The target was a protein containing a cold-shock domain (CSD). Its site was built mostly from two loops, with a few adjoining strand residues and a phenylalanine from a helix.

Target sequence: MSETVTGTVKWFNETKGFGFIQADSGQDVFAHFSEIQSNGFKVLNEGQRVKFVLGQGKKGPQATTITVI

The binder was a 126-residue nanobody with this starting sequence: AVQLQASGGGFVQPGGSLRLSCAASGFTISNSRMGWFRQAPGKEREFVSAILIAVDYTYYADSVKGRFTISRDNSKNTVYLQMNSLRAEDTATYYCARVVYRPDSYTGRRVAETVWGQGTQVTVSS

Predicted complex (target, then binder):
């Protein structure tokens, strides 16, 4: 039932592990490293294409279940 | 020069324990993402554990959860892997690794790269 959307990593803070993804709709969505689905280091690169589930955090839209595509 | 020096491997019986150390030089670990990977003969290198040191966040592969603990000592510039309840399946060469971000040569965008240390052998056998 979760709606999966795609977007592009806008920026990612290497030290603190958070950043923003711009959804293909144009919406900016908060991304925390803990939501990255990886069999290795949980990191994102600027310009990277991602798939995620759009959720709602306390401070606005938040990406969950983030997968690099 | 940047180096990752892994040590502490050895031979141990099933159910035993070992602590691996990864001494870093050429950079300060306090803001680093560091981790452990392993590779058994005939298999691909697989993720074991990682720590995002600045926010003290740790995570583990499912196969080692509850048995292995990653930790660090910033004053010694060292990351550790405490391995308990060892099994034959844990036999592998263990590698310490860190993430660095470097500009991509074509785009200039910051790209995460993994830097590997030398491996240390862990053998779990009766």
């Amino acid at each position: 039932m979760s709606e999966t959307v795609t977007g592009t990593v806008k920026w990612f803070n290497e030290t603190k592990g958070f950043g923003f993804i711009q959804a293909d709709s144009g919406q900016d969505v908060f991304a925390h490293f803990s939501e990255i689905q990886s069999n290795g280091f949980k990191v994102l690169n600027e310009g990277q294409r991602v798939k995620f589930v759009l959720g709602q955090g306390k401070k606005g839209p938040q990406a969950t279940t983030i997968t690099v595509i | 020069a940047v180096q990752l020096q892994a040590s502490g491997g050895g031979f141990v019986q099933p159910g035993g324990s070992l602590r691996l150390s990864c001494a870093a030089s050429g950079f300060t670990i306090s803001n680093s993402r560091m981790g452990w990977f392993r590779q058994a003969p005939g298999k691909e290198r697989e993720f074991v554990s990682a720590i995002l040191i600045a926010v003290d966040y740790t995570y583990y592969a499912d196969s080692v959860k509850g048995r292995f603990t990653i930790s660090r000592d910033n004053s010694k510039n060292t990351v550790y892997l405490q391995m308990n309840s060892l099994r034959a399946e844990d036999t592998a060469t263990y590698y310490c690794a860190r993430v660095v971000y470097r500009p991509d040569s074509y785009t200039g965008r910051r790209v995460a790269e993994t830097v590997w240390g030398q491996g240390t052998q862990v053998t779990v056998s009766s």

All structures and effects of mutations were inferred by computation, not measured. Numbering runs sequentially along each chain and follows no antibody scheme.

On the target, one stretch ran from Phe12 to Gly17 and another from Asn39 to Gly47, with Phe33 in the helix. At the start, the binder's framework Phe37 and Phe47 covered target Asn39 to Phe41, and its Ala50, Ala97 and Val99 also met Phe41. CDR2 lay against target Phe33 and Lys16, while CDR3 reached Glu14 and followed the chain from Val43 to Gly47. Each variant was compared with the reference, meaning the best design up to that point.

With p.Arg33Leu in CDR1, the binder was predicted to bind far better. The arginine had hydrogen-bonded to the backbone of target Glu14 and Lys42 and leaned on Glu14 and Val43. Leucine gave all that up to lie against target Phe41, and binder Ala112 lost its contact with Val43 as well. A compact hydrophobic group beside the ring was apparently worth more than those hydrogen bonds, perhaps because it avoided partly burying a charge. This variant became the reference.

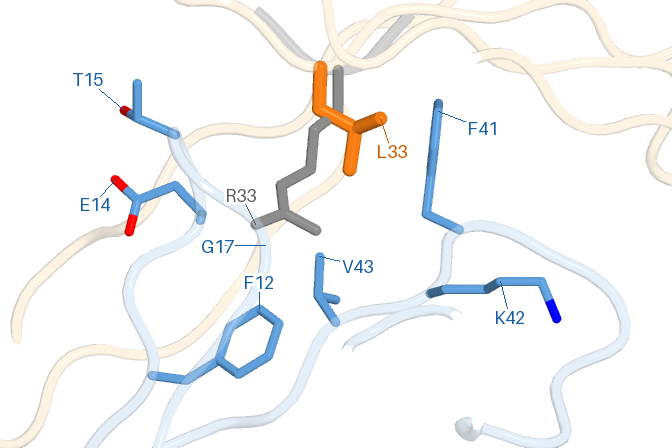
The p.Arg33Leu mutation, with the old side chain in gray, the new one in orange, and target residues including Glu14, Phe41 and Lys42 in blue. In every panel, a dashed line is a polar contact in that particular model; some don't hold up in repeat predictions, and the text doesn't count them.

For p.Val99Pro/p.Thr114Ile in CDR3, the computed call was no real difference. Proline rested on target Phe41 as valine had, and isoleucine made full contact with the ring that threonine had only grazed. Binder Asn31 also gained a backbone hydrogen bond to target Thr15. Either these changes were worth little or the two mutations offset each other, and neither was kept.

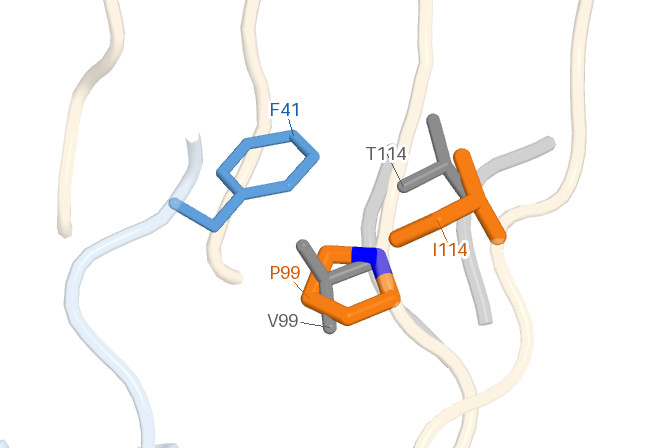
The p.Val99Pro/p.Thr114Ile pair beside target Phe41.

Next came p.Ala54Leu in CDR2, which left predicted binding essentially unaffected. The longer side chain settled against target Thr15, which alanine had scarcely reached, and the backbone hydrogen bond from binder Asn31 to Thr15 appeared again. Extra contact with this small polar residue seemed to offer little, and the reference stood.

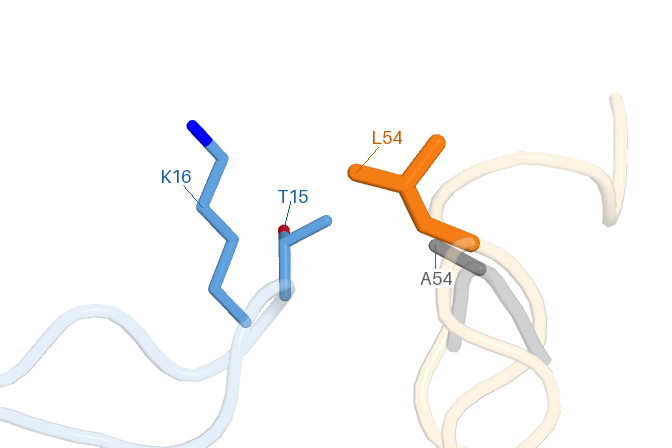
The p.Ala54Leu mutation with target Thr15 and Lys16.

In this binder, p.Ala50Tyr was predicted to hinder binding severely. The CDR2 alanine had touched only target Phe41, whereas tyrosine reached Phe33 and Lys42 too, but binder Tyr59 lost its hydrogen bond to the Lys42 backbone. The likely reading was that a large ring crowded a space suited to a methyl group and disturbed its neighbour. Ala50 was retained.

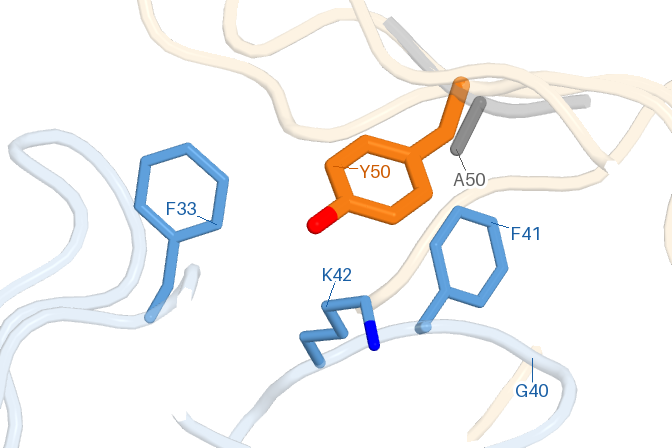
The p.Ala50Tyr mutation among target Phe33, Gly40, Phe41 and Lys42.

The modelled verdict on p.Ala54Leu/p.Tyr57Leu/p.Val99Ala was that it was beneficial. Leu54 now lay along target Lys16, whose long aliphatic stem can partner a hydrophobic side chain. Leu57 took over tyrosine's contact with target Phe33, and Ala99 stayed on Phe41 with less bulk. Binder Val55 also came against Lys16, while Asn31 eased away from target Thr15. Since Leu54 alone had been neutral, the smaller residues at 57 and 99 may have allowed a better fit, though their shares could not be separated. All three passed into the new reference.

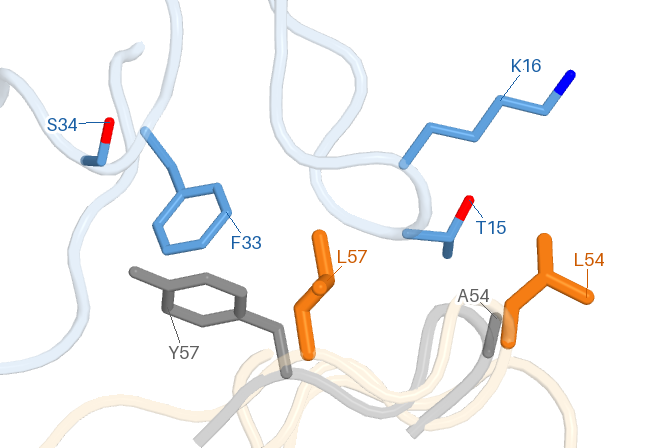
The p.Ala54Leu and p.Tyr57Leu mutations with target Thr15, Lys16, Phe33 and Ser34.

Variant p.Asn31Thr/p.Tyr101Leu/p.Pro103Arg was predicted to lower affinity sharply. In the reference, binder Tyr101 had lain against target Glu14 and Val43 and hydrogen-bonded to the Leu44 backbone, whereas Asn31 only brushed Thr15 and Pro103 had no consistent partner. The variant could not be placed reliably on the target, so its contacts were unknown. Position 101 had the most to lose, but this result alone could not assign blame. The set was dropped.

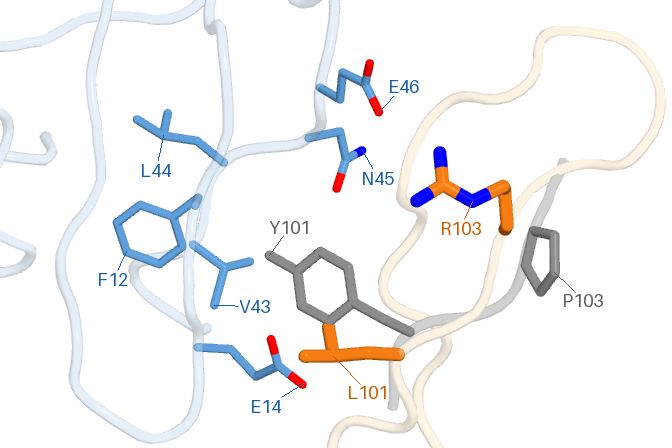
The p.Tyr101Leu and p.Pro103Arg mutations, superimposed on the reference pose, near target Phe12, Glu14 and Val43 to Glu46.

As for p.Tyr101Leu on its own, the binder again ended up far worse in the prediction, with no dependable binding orientation. This mutation was therefore sufficient for a large loss. Leucine has neither the ring nor the hydroxyl with which tyrosine had spanned target Glu14, Val43 and Leu44, and this reference presumably relied on that bridge between the two loops. The reference was unchanged.

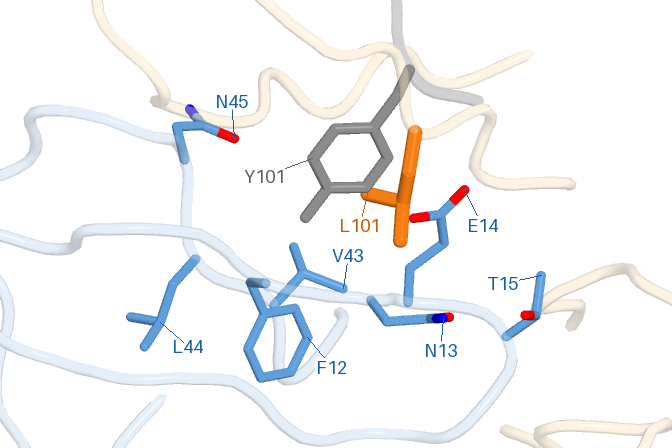
The p.Tyr101Leu mutation, overlaid on the reference pose, with target residues including Glu14, Val43 and Leu44.

The computed call on p.Gly35Ser/p.Leu52Phe/p.Tyr59Trp was far worse. Binder Gly35 had sat at the edge of target Phe41, Leu52 on Phe33, and Tyr59 on Phe33 and Lys42, with its hydrogen bond to the Lys42 backbone. All three mutations added bulk, and tryptophan also removed the hydroxyl. Overcrowding was plausible, but no trustworthy arrangement of the complex emerged to show it, and the variant was discarded.

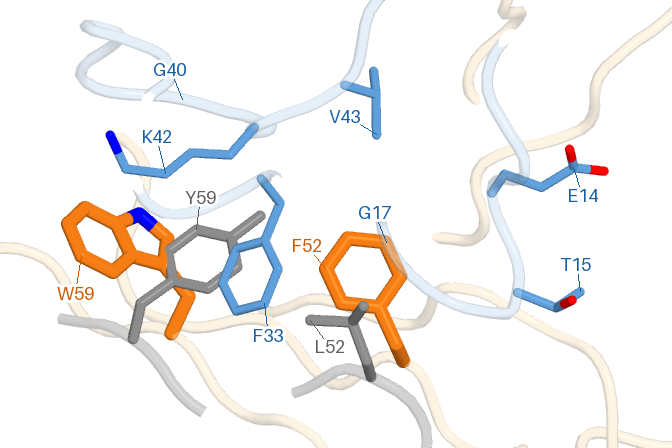
The p.Leu52Phe and p.Tyr59Trp mutations with target residues including Phe33 and Lys42.

When p.Asn31Thr was examined alone, expected binding was about the same. A glancing contact with target Thr15 became a backbone hydrogen bond, and once again a gain at Thr15 brought no clear benefit. A hydrogen bond near the rim of an interface often just replaces one to water. Asn31 stayed.

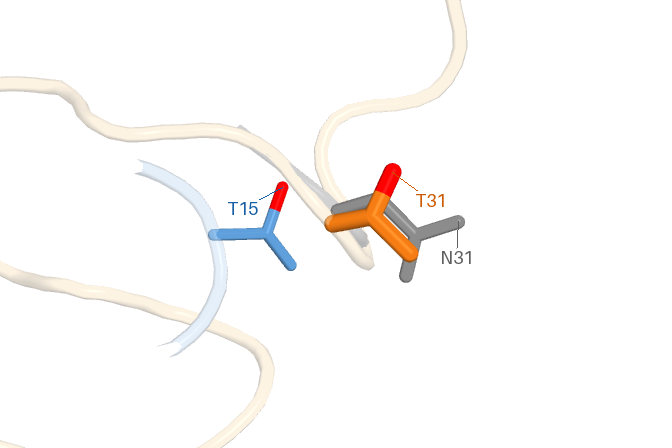
The p.Asn31Thr mutation beside target Thr15.

For this binder, p.Tyr101Leu/p.Thr114Ile was predicted to help binding. Leu101 left target Val43 and Leu44 to sit against Phe12 and Glu14, with a backbone hydrogen bond to Glu14, while Ile114 closed onto Phe41. Other CDR3 contacts shifted too: binder Arg109 reached target Gly47, and Arg110 exchanged its hydrogen bond to the Phe12 backbone for backbone hydrogen bonding with Glu46. Binder Val55 drew back from target Lys16.

Leu101 alone had been very damaging in the same reference, so Ile114 changed what that mutation did. Yet Ile114 had shown no benefit earlier, alongside Pro99 and Tyr101. Perhaps its hold on target Phe41 steadied CDR3 in an arrangement that suited the leucine. The pair was carried forward together.

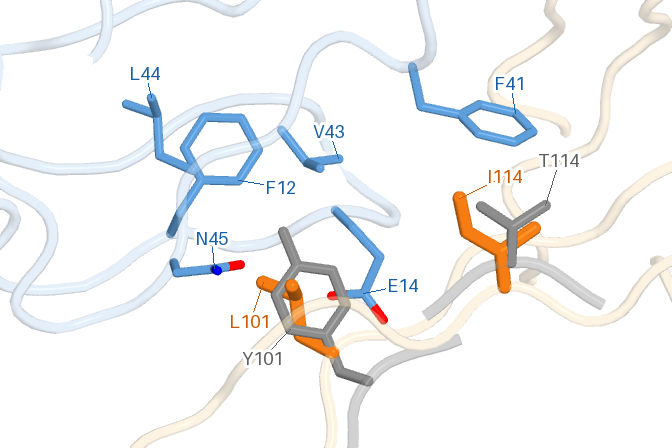
The p.Tyr101Leu/p.Thr114Ile pair with target residues including Phe12, Glu14 and Phe41.

The p.Leu54Ala/p.Ala99Pro/p.Leu101Tyr variant was computed to be detrimental. Ala54 gave up target Lys16 and only skimmed Thr15, while Pro99 kept the contact with Phe41. The restored Tyr101 touched target Glu14, but it neither kept leucine's contact with Phe12 and backbone bond to Glu14 nor recovered its own former bond to Leu44. Putting a residue back did not bring back its old interactions. Losses at either 54 or 101 could have contributed, as could the proline, and the reference held.

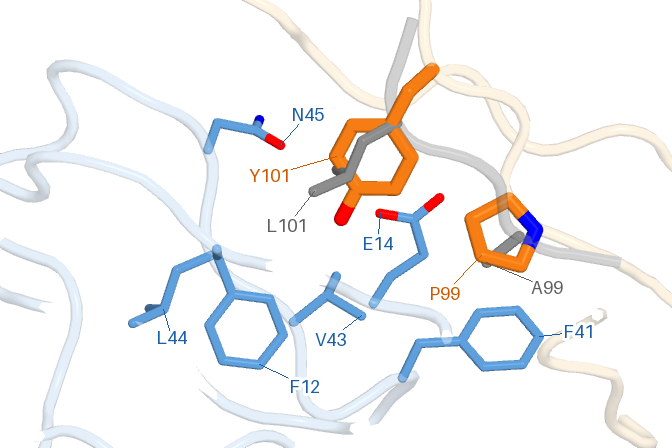
The p.Ala99Pro and p.Leu101Tyr mutations with target residues including Phe12, Glu14, Phe41 and Leu44.

Variant p.Asn31Trp/p.Gly35Asp/p.Leu52Gly came out as strongly affinity-lowering in the prediction, and its position on the target was uncertain. Judging from the reference, Gly52 removed a side chain that had covered target Phe33, Asp35 put a charge near the Phe41 ring, and Trp31 added bulk beside Thr15. The first two looked especially costly on chemical grounds, but none was tested alone. All were left behind.

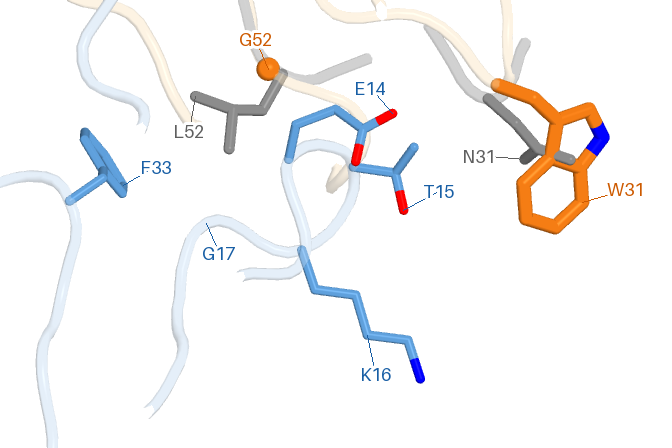
The p.Asn31Trp and p.Leu52Gly mutations, placed on the reference pose, with target Glu14 to Gly17 and Phe33.

With p.Val55Ser, the binder was expected to bind about as well as before. Valine had made only marginal contact with target Thr15 and Lys16, serine made no lasting contact, and binder Leu54 came off Lys16 as well. That so little followed suggested that this edge of CDR2 bore little of the load. Val55 remained.

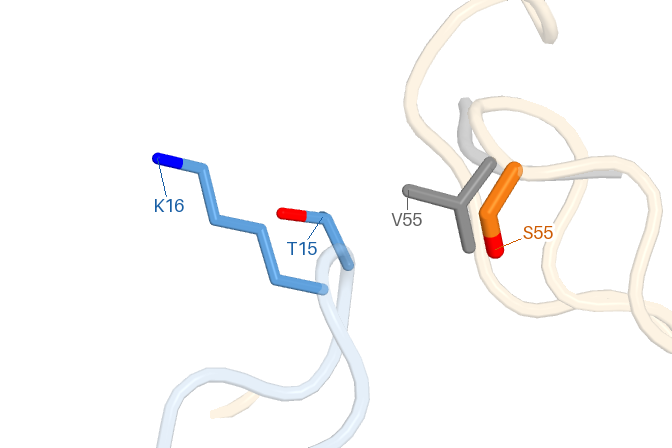
The p.Val55Ser mutation near target Thr15 and Lys16.

For the charge reversal p.Arg109Asp, the modelled call was no appreciable difference. Arginine had rested on target Glu46 and Gly47. Aspartate stayed against Glu46, bringing like charges close, and binder Arg110 gained contact with that glutamate. Solvent or the neighbouring arginine may have softened the repulsion, and Arg109 had shown no salt bridge to lose. The mutation was not adopted.

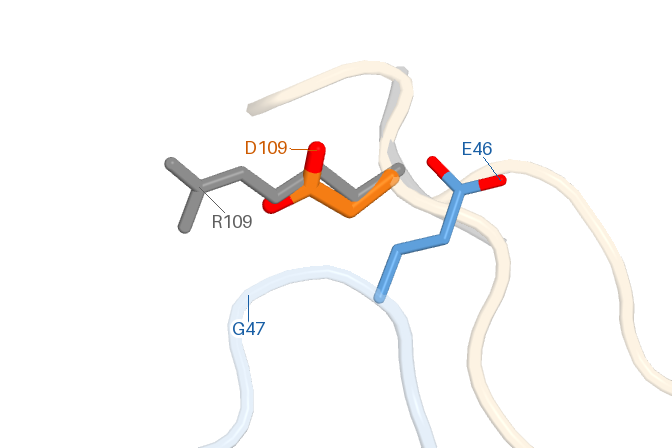
The p.Arg109Asp mutation with target Glu46 and Gly47.

The next variant was p.Leu33Tyr/p.Arg98Glu/p.Arg109Gly, and predicted binding was greatly diminished. Binder Tyr33 kept target Phe41, added Lys42 and Val43, and hydrogen-bonded to the Lys42 backbone, recalling the original arginine. Glu98, like Arg98, hardly met Phe41, and Gly109 retained only a faint contact with Glu46. Binder Asn31 and Leu54 gained contacts with target Thr15. The contacts alone did not explain so large a loss; crowding at 33, the reversed charge at 98 and a looser loop at 109 were all candidates. The reference was kept.

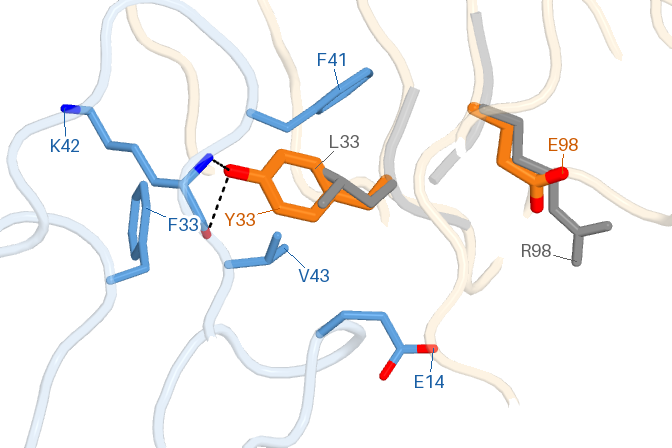
The p.Leu33Tyr and p.Arg98Glu mutations with target residues including Phe41, Lys42 and Val43.

In this binder, p.Tyr59Phe was predicted to hinder binding. The ring still lay on target Phe33 and Lys42 and even reached Phe41, but the hydrogen bond to the Lys42 backbone was gone. As only the hydroxyl had been removed, this was the cleanest evidence that the bond mattered, and it agreed with the loss of the same bond under p.Ala50Tyr. Tyr59 was retained.

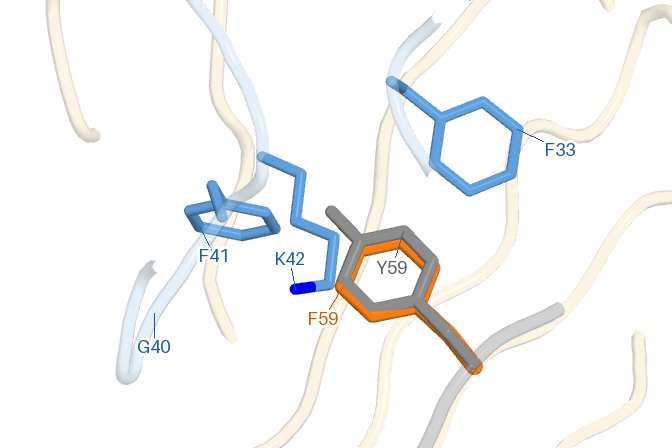
The p.Tyr59Phe mutation among target Phe33, Gly40, Phe41 and Lys42.

The computed verdict on p.Ala97Met/p.Ala99Ser/p.Arg109Asn was strongly detrimental, and no reliable bound arrangement emerged. Both alanines had lain against target Phe41, so methionine may have overfilled that space while serine brought a hydroxyl to a nonpolar surface. Position 109, beside target Glu46 and Gly47, had already tolerated aspartate and seemed a less likely cause. None of these mutations was carried forward.

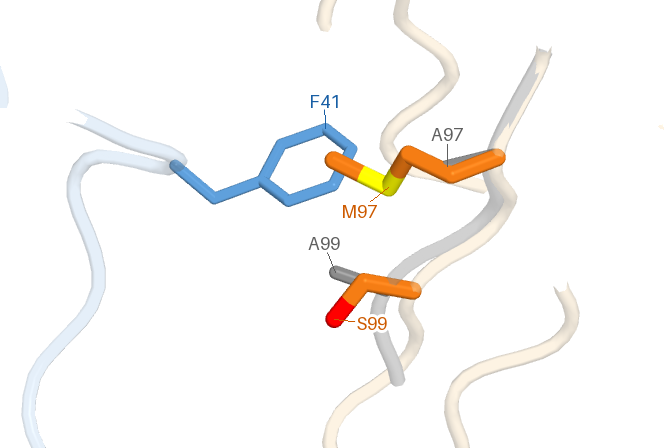
The p.Ala97Met and p.Ala99Ser mutations, superimposed on the reference pose, beside target Phe41.

The best design overall was thus p.Arg33Leu/p.Ala54Leu/p.Tyr57Leu/p.Val99Ala/p.Tyr101Leu/p.Thr114Ile. It was predicted to bind far better than the starting nanobody, with a confidently modelled interface.

Final sequence: AVQLQASGGGFVQPGGSLRLSCAASGFTISNSLMGWFRQAPGKEREFVSAILILVDLTYYADSVKGRFTISRDNSKNTVYLQMNSLRAEDTATYYCARAVLRPDSYTGRRVAEIVWGQGTQVTVSS

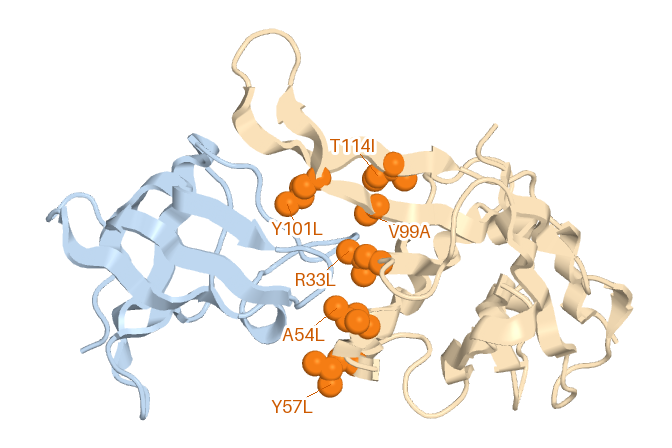
The whole final complex, with the target in pale blue, the binder in pale orange, and side chains that differ from the start as orange spheres.

Above all, the predictions favored a close-fitting nonpolar pocket around target Phe41, formed by binder Leu33, Phe37 and Ile114 with small alanines at 50, 97 and 99. Beside it, they favored leucines at 52 and 57 on target Phe33, and a tyrosine at 59 whose hydroxyl could reach the Lys42 backbone. Binder Phe47 covered target Asn39 and Gly40, and the CDR3 backbone at 110 and 112 hydrogen-bonded to Glu46 and Asn45. Leucine at 101, against target Phe12 and Glu14, was favored only in company with Ile114.

The clearest things to avoid in the binder were arginine at 33, a large ring at 50, loss of the hydroxyl at 59, and Leu101 without its partner. Combined mutations also argued, less directly, against adding bulk or polarity around target Phe41 or resizing binder Leu52. Positions 31, 55 and 109 each tolerated a substitution without benefit, and additional contact with target Thr15 brought no predicted gain.